Our target was MiaA, a tRNA-modifying dimethylallyltransferase from Gammaproteobacteria, and the sequence used may be one domain of it. The site was a patch of helices and loops, approached by an antibody Fv. Every structure and binding verdict here came from computation rather than experiment.

Target sequence: PKAIFLMGPTASGKTALAIELRKILPVELISVDSARIYKGMDIGTAKPNAEELLAAPHRLLDIRDPSQAYSAADFRRDALAEMADITAAGRIPLLVGGTMLYFKALLEGLSPLP

Starting antibody: VH: QVQLKESGPGLVAPSQSLSITCTVSGFSLTDYEVNWVRQPPGKGLEWLGMILADGLTFYNSALKSRLSISKDNSKSQVFLKMNSLHTDDTARYYCARSWSNYLAYWGQGTTLTVSS VL: DIQMTQSPASLSASVGETVTITCRASGNVGDNLAWYQQKQGKSPQLLVYYANNLEDGVPSRFSGSGSGTQYSLKINSLQPEDFGSYYCQHAYDVPFTFGGGTKLEIK

The predicted pose of the binder on its target:
């Protein structure tokens, strides 16, 4: 199954690029960001604004109350589920974000060691 | 009441191996990752590695060849093993549970002295 | 690996003064930056997460700021309990490297 990984630090222009990719490929966006998981943590997290979210909805954005813990293992579980759903719908998962531990945890789950 | 407590041998000879145990309570190791950090006397903090809830591990690249982290979920224990000890491995060793990758809960630490 | 350069290494200040500690990352950490306080003989305690968010229970005289590669911790109106060591740490990618620390001593 295909997936696209758009990785880089916060404020590197990844959201704008993802919006442009959505115009030419049947992608669905998955947020890979430990700060953006939390509802209401908008200052200093560079979350997409309302106009950007209308243009490119993100999965796994604003899914936790800040009082709830969210681990790298939680992310791997949730991201694999979202990727399976997107693929089953005939679309391409586009993973966008800046939390490199989360990308590493996900990739280790998809590519067993030799 | 999240708690972590380290226990270890205290004194070990150079070239020997170390095993330090972190015993946790107030949370399940199947839900949270645990990190290891050390602090040599009078010096700063050094991140050693971590074990995720599902068992995946990551290590400090400088120590990776000598370091192994494992756990026993049913005993609520995480283990740090370090081989080929040197005197500069003398430090206080901490385990810590993260909240969103930030180390919000720390054990009290246990001192390891490496001396002949 | 991303290295964290923390300055100053030590700092003397009087109760009531305002101090600033800085931390520079060798690569962009995207606001994935924490500050810890360690009092003599004690374990470190989280003060600030995501560059500028205070952990519950931390007095409002503490504040974090910065972005990209440059971050600061500011302590307004120092109190006796604020003396000790302070460490930054990035949480962007493993290894989660700490700064070298800043020892804050009473003048």

Numbering runs sequentially along each chain. A script chose the mutations, and each mutant was compared with the incumbent, the best design so far.

## Mutant 1

We began with light-chain D to T at position 31 and Y to N at position 92, which together were predicted to boost binding. T31 settled against target G44, which the aspartate had only grazed. N92 gave up the tyrosine's packing on target P9, G98 and M100, but hydrogen-bonded to the G98 backbone and extended the main-chain pairing from M100 to L101. A small amide plausibly suited this exposed backbone, although neighboring hydrogen bonds also shifted and neither mutation was isolated. This became the incumbent.

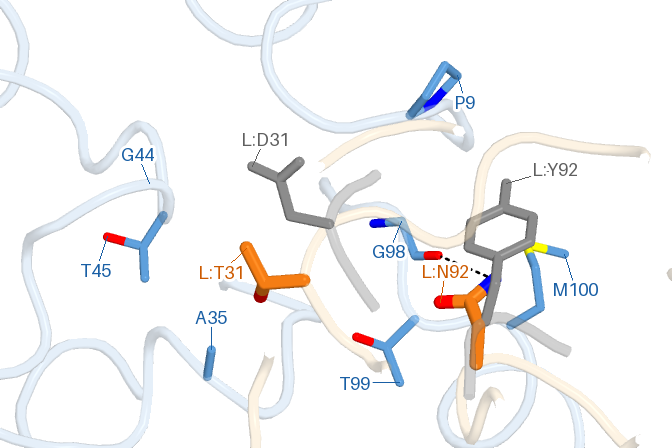
Light-chain D31T and Y92N near target G44, G98 and M100, with old side chains gray, new ones orange and target residues blue. Dashes in these pictures mark polar contacts in a single prediction; some don't hold up in repeat predictions, and the text doesn't count them.

## Mutant 2

Next came heavy-chain E to S at position 33 and D to R at position 54. Predicted affinity fell sharply, and no reliable binding geometry emerged. E33 had only brushed target S71 and A72, but D54 had formed a salt bridge with target R76. Setting arginine against arginine was the likelier problem.

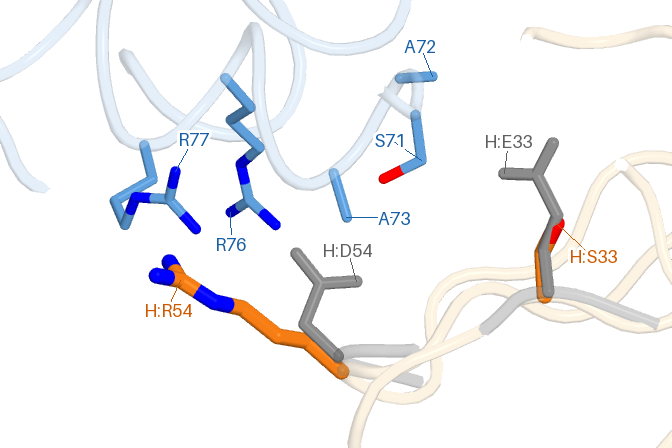
Heavy-chain E33S and D54R, laid onto the incumbent's pose near target S71, A72 and R76.

## Mutant 3

For heavy-chain W to Y at position 99 with light-chain N to D at position 92, modelled binding was severely impaired. Y99 still rested on target A69 and added hydrogen bonds to the P66 and S67 backbone. D92 kept the main-chain pairing but lost the bond to target G98. Aspartate lacks asparagine's hydrogen-bond donor, which may explain the cost.

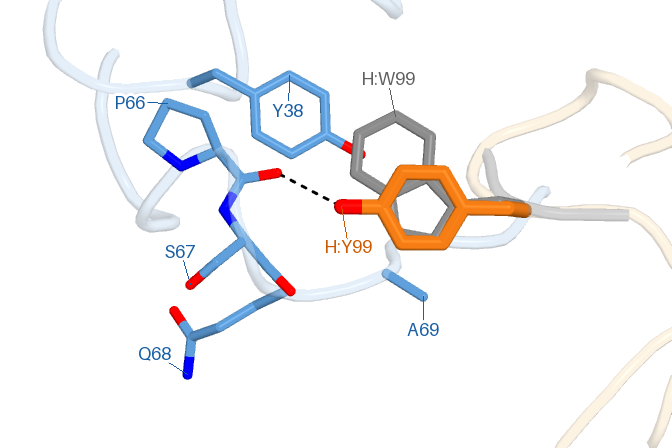
Heavy-chain W99Y beside target P66, S67 and A69.

## Mutant 4

Heavy-chain L to I at position 56 and N to D at position 101 appeared neutral in the prediction. Isoleucine retained leucine's packing on target E108 and added R76, while heavy-chain position 101 stayed at the fringe of contact. The incumbent stood.

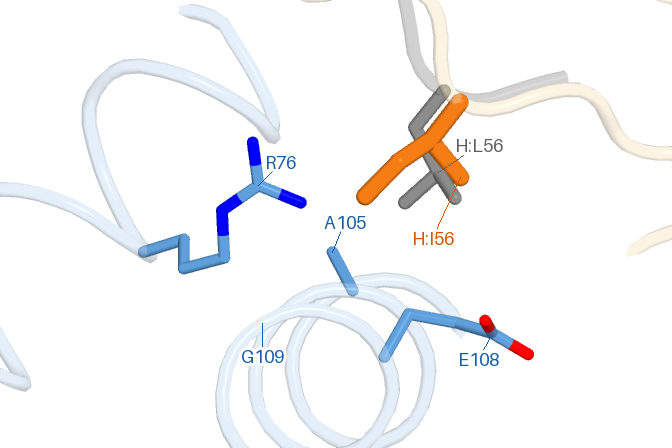
Heavy-chain L56I near target R76 and E108.

## Mutant 5

Light-chain N to S at position 92 and F to L at position 96 weakened predicted affinity. Serine lost the bond to target G98, and leucine hardly reached target L101, where phenylalanine had packed. Heavy-chain F58 also lost its hold on L101. Both replacements may have been too small.

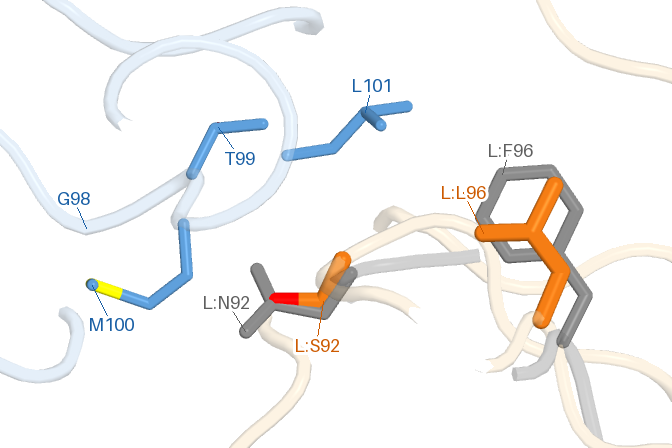
Light-chain N92S and F96L beside target G98 through L101.

## Mutant 6

With heavy-chain E to Y at position 33 and light-chain Y to L at position 50, computed binding was much poorer, and the complex could not be placed with confidence. Light-chain Y50 had covered target S34, A35, Y38 and M41 and hydrogen-bonded to the S34 backbone. Leucine might have covered too little, or the new heavy-chain tyrosine might have crowded target S71 and A72.

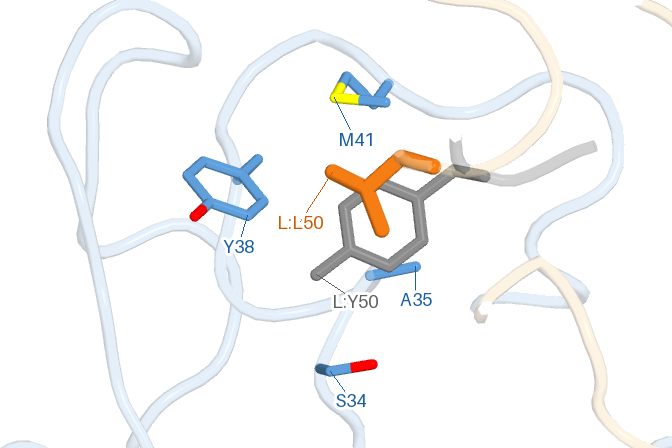
Light-chain Y50L near target S34, A35, Y38 and M41.

## Mutant 7

On its own, light-chain V to Y at position 94 was predicted to compromise binding badly. Valine had skimmed target L101 and K104, whereas tyrosine packed on K104. The contacts did not explain the loss, and more contact was no guarantee of a better design.

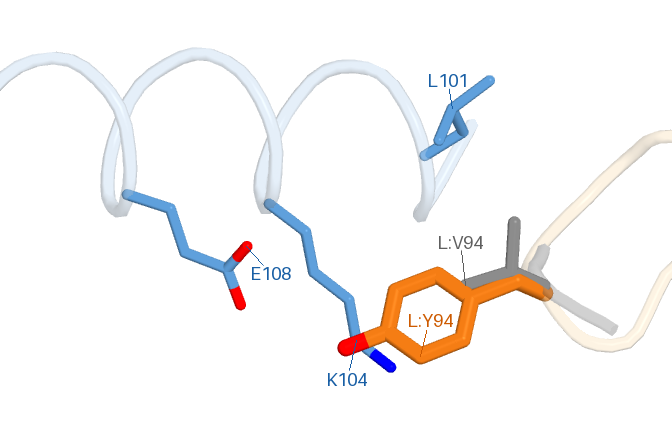
Light-chain V94Y near target L101 and K104.

## Mutant 8

Heavy-chain L to V at position 52 and light-chain N to H at position 92 greatly weakened predicted affinity, leaving no trustworthy pose. L52 had lain against target A72 and A73, which the shorter valine might not reach. Histidine might equally have disturbed the bonding to the target backbone at G98, M100 and L101.

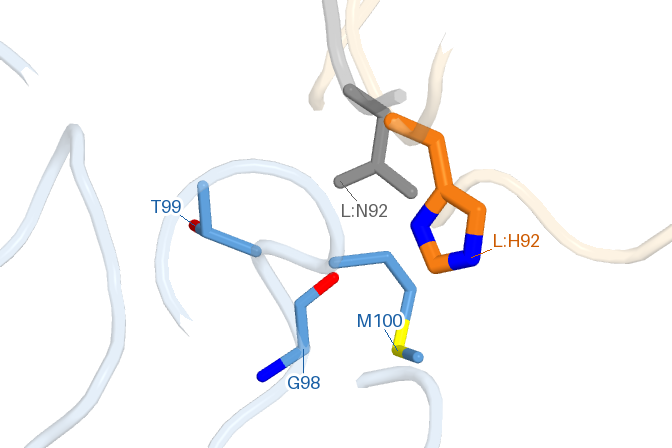
Light-chain N92H beside target G98, T99 and M100.

## Mutant 9

For heavy-chain S to H at position 100 with light-chain Y to F at position 50, modelled binding improved. Histidine kept serine's hydrogen bond to target Y38, traded a bond to the Y70 backbone for one to that of P66, and packed on Y38 and P66. Its ring offered both polar atoms and a flat surface. F50 lost the bond to target S34 but covered the same four residues, suggesting that the hydroxyl was dispensable. The pair was carried into the new incumbent.

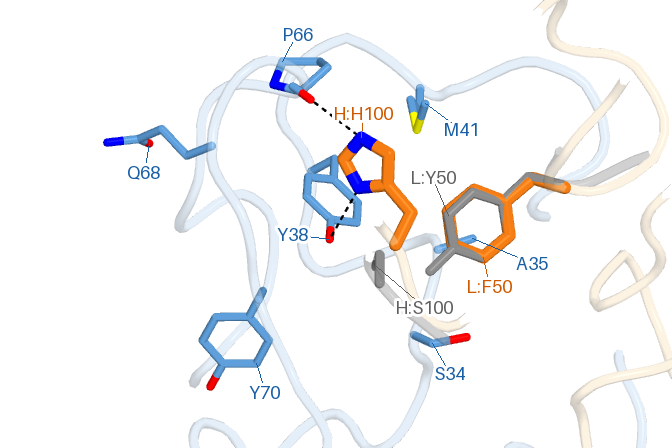
Heavy-chain S100H and light-chain Y50F around target S34, Y38, M41 and P66.

## Mutant 10

Heavy-chain F to M at position 58 and W to S at position 99 made little difference to predicted binding. Methionine preserved the packing on target L101 and K104 and added A105. Serine gave up tryptophan's contacts with target S67, Q68 and A69, so those may have contributed little, or been offset elsewhere. The incumbent stayed.

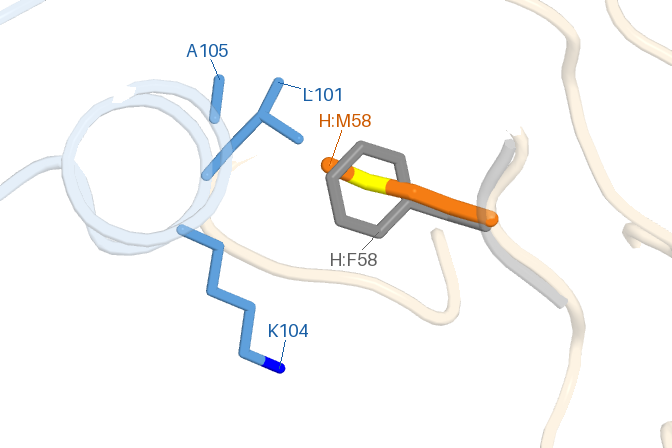
Heavy-chain F58M near target L101, K104 and A105.

## Mutant 11

Heavy-chain A to M at position 53 and light-chain D to R at position 93 cut predicted affinity steeply, and no dependable pose was found. D93 had packed on target M100 and formed a salt bridge with K104, which arginine would probably repel. Methionine might also have crowded target A73, which alanine had just brushed.

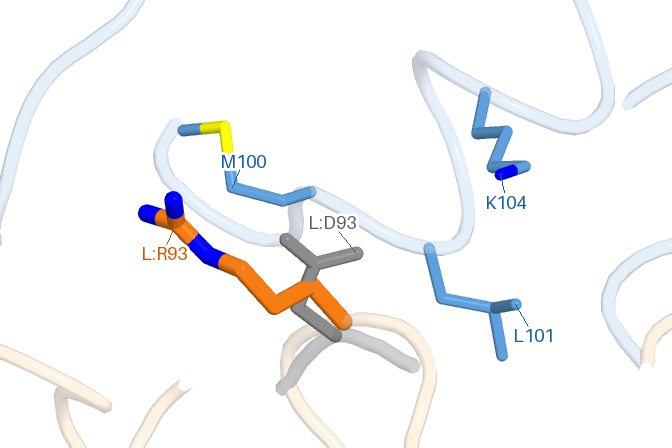
Light-chain D93R near target M100 and K104.

## Mutant 12

For heavy-chain L to N at position 56 alone, modelled binding was impaired. Leucine had packed on target E108, while asparagine made only glancing contact with R76, A105 and E108. Given the earlier tolerance of isoleucine, this position seemed to prefer a hydrophobic group, even among charged neighbors, whose side chains have nonpolar stems.

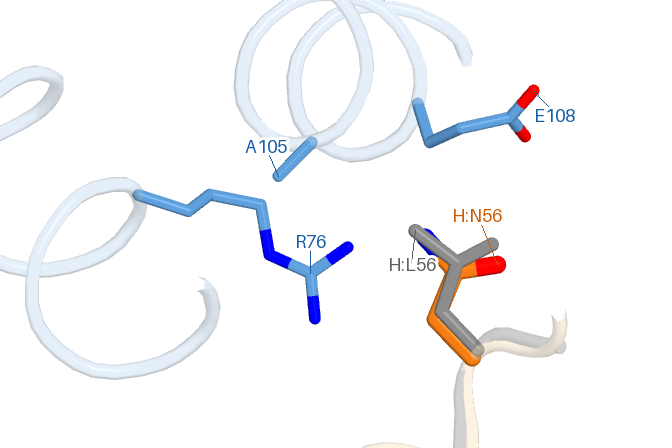
Heavy-chain L56N near target R76, A105 and E108.

## Mutant 13

Light-chain N to E at position 32 was predicted to strengthen binding. Glutamate kept the hydrogen bond to target S34 and also bonded to and packed on T99, while light-chain T31 regained contact with target G44. The extra reach apparently outweighed the like charge of nearby target D33. This became the incumbent.

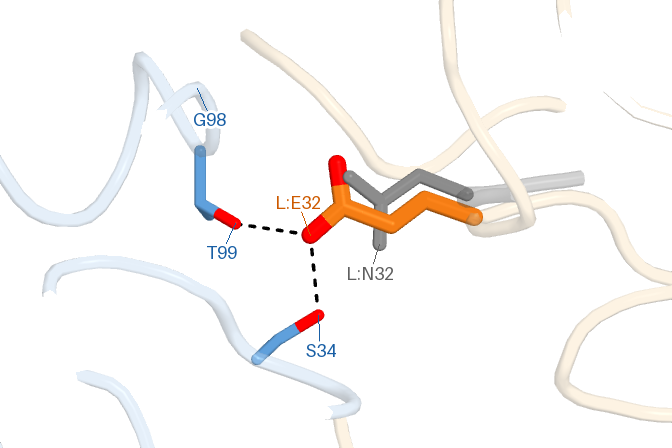
Light-chain N32E beside target S34 and T99.

## Mutant 14

Heavy-chain A to S at position 53 and W to Y at position 99 left predicted affinity about where it was. Position 53 still only grazed target A73. Tyrosine again bonded to the target backbone at P66 and S67, while heavy-chain H100 lost its bond to target Y38. The incumbent held, and this tolerance of Y99 pointed toward light-chain D92 as the trouble in mutant 3.

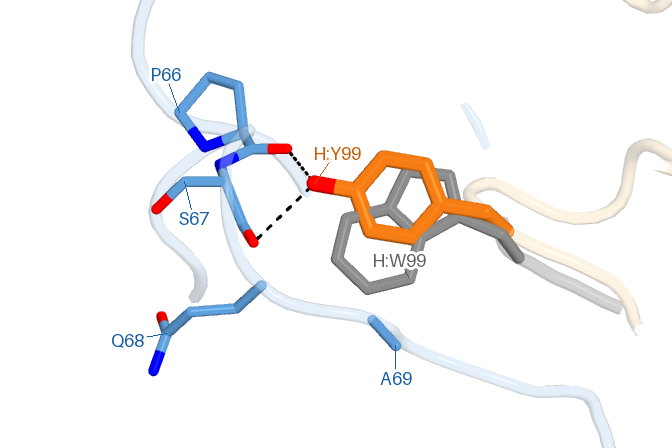
Heavy-chain W99Y beside target P66, S67, Q68 and A69.

## Mutant 15

For light-chain N to I at position 92 with V to Y at position 94, computed binding dropped heavily. Isoleucine kept the main-chain pairing but lost the bond to target G98, and tyrosine again packed on K104. Since Y94 had already been costly alone, isoleucine's share was unclear.

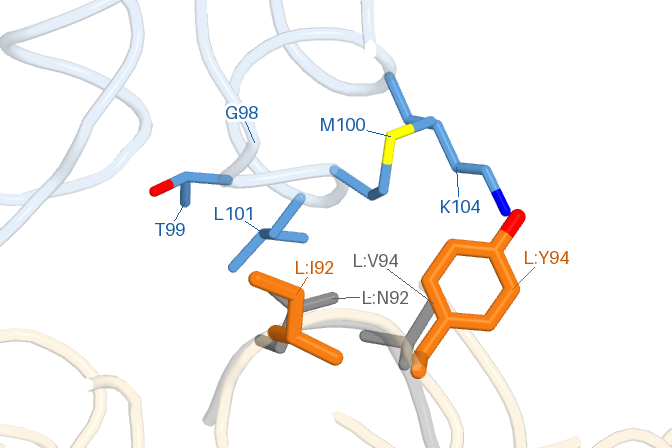
Light-chain N92I and V94Y near target G98, M100 and K104.

## What the target asked for

The best design was mutant 13, carrying heavy-chain S100H and light-chain D31T, N32E, Y50F and Y92N. Its predicted binding was far better than the start's, with moderate confidence in the interface.

Final antibody: VH: QVQLKESGPGLVAPSQSLSITCTVSGFSLTDYEVNWVRQPPGKGLEWLGMILADGLTFYNSALKSRLSISKDNSKSQVFLKMNSLHTDDTARYYCARSWHNYLAYWGQGTTLTVSS VL: DIQMTQSPASLSASVGETVTITCRASGNVGTELAWYQQKQGKSPQLLVYFANNLEDGVPSRFSGSGSGTQYSLKINSLQPEDFGSYYCQHANDVPFTFGGGTKLEIK

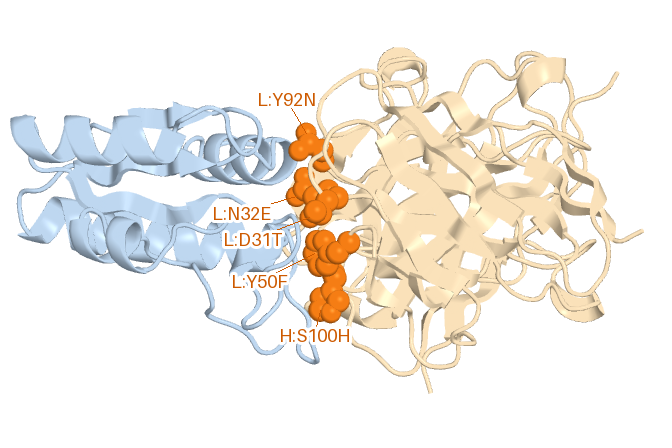
The final complex, with the target pale blue, the antibody pale orange and side chains that differ from the start as orange spheres.

On the light chain, the predictions favored glutamate at 32 reaching target S34 and T99, the only gain isolated to one mutation. They also favored asparagine at 92 bonding to the G98 backbone, threonine at 31 against G44, and aromatic rings at 50, over A35, Y38 and M41, and at 96, against L101.

On the heavy chain, they favored histidine at 100 against target Y38 and P66, with hydrophobic side chains at 52, 56 and 58 along the helices. Position 99 was comparatively forgiving. Aspartates at heavy-chain 54 and light-chain 93 complemented target R76 and K104.

The clearest things to avoid were tyrosine at light-chain 94 and asparagine at heavy-chain 56. The predictions also argued against reversing either salt-bridging charge or replacing light-chain N92 or heavy-chain E33, although that evidence came only from paired mutations.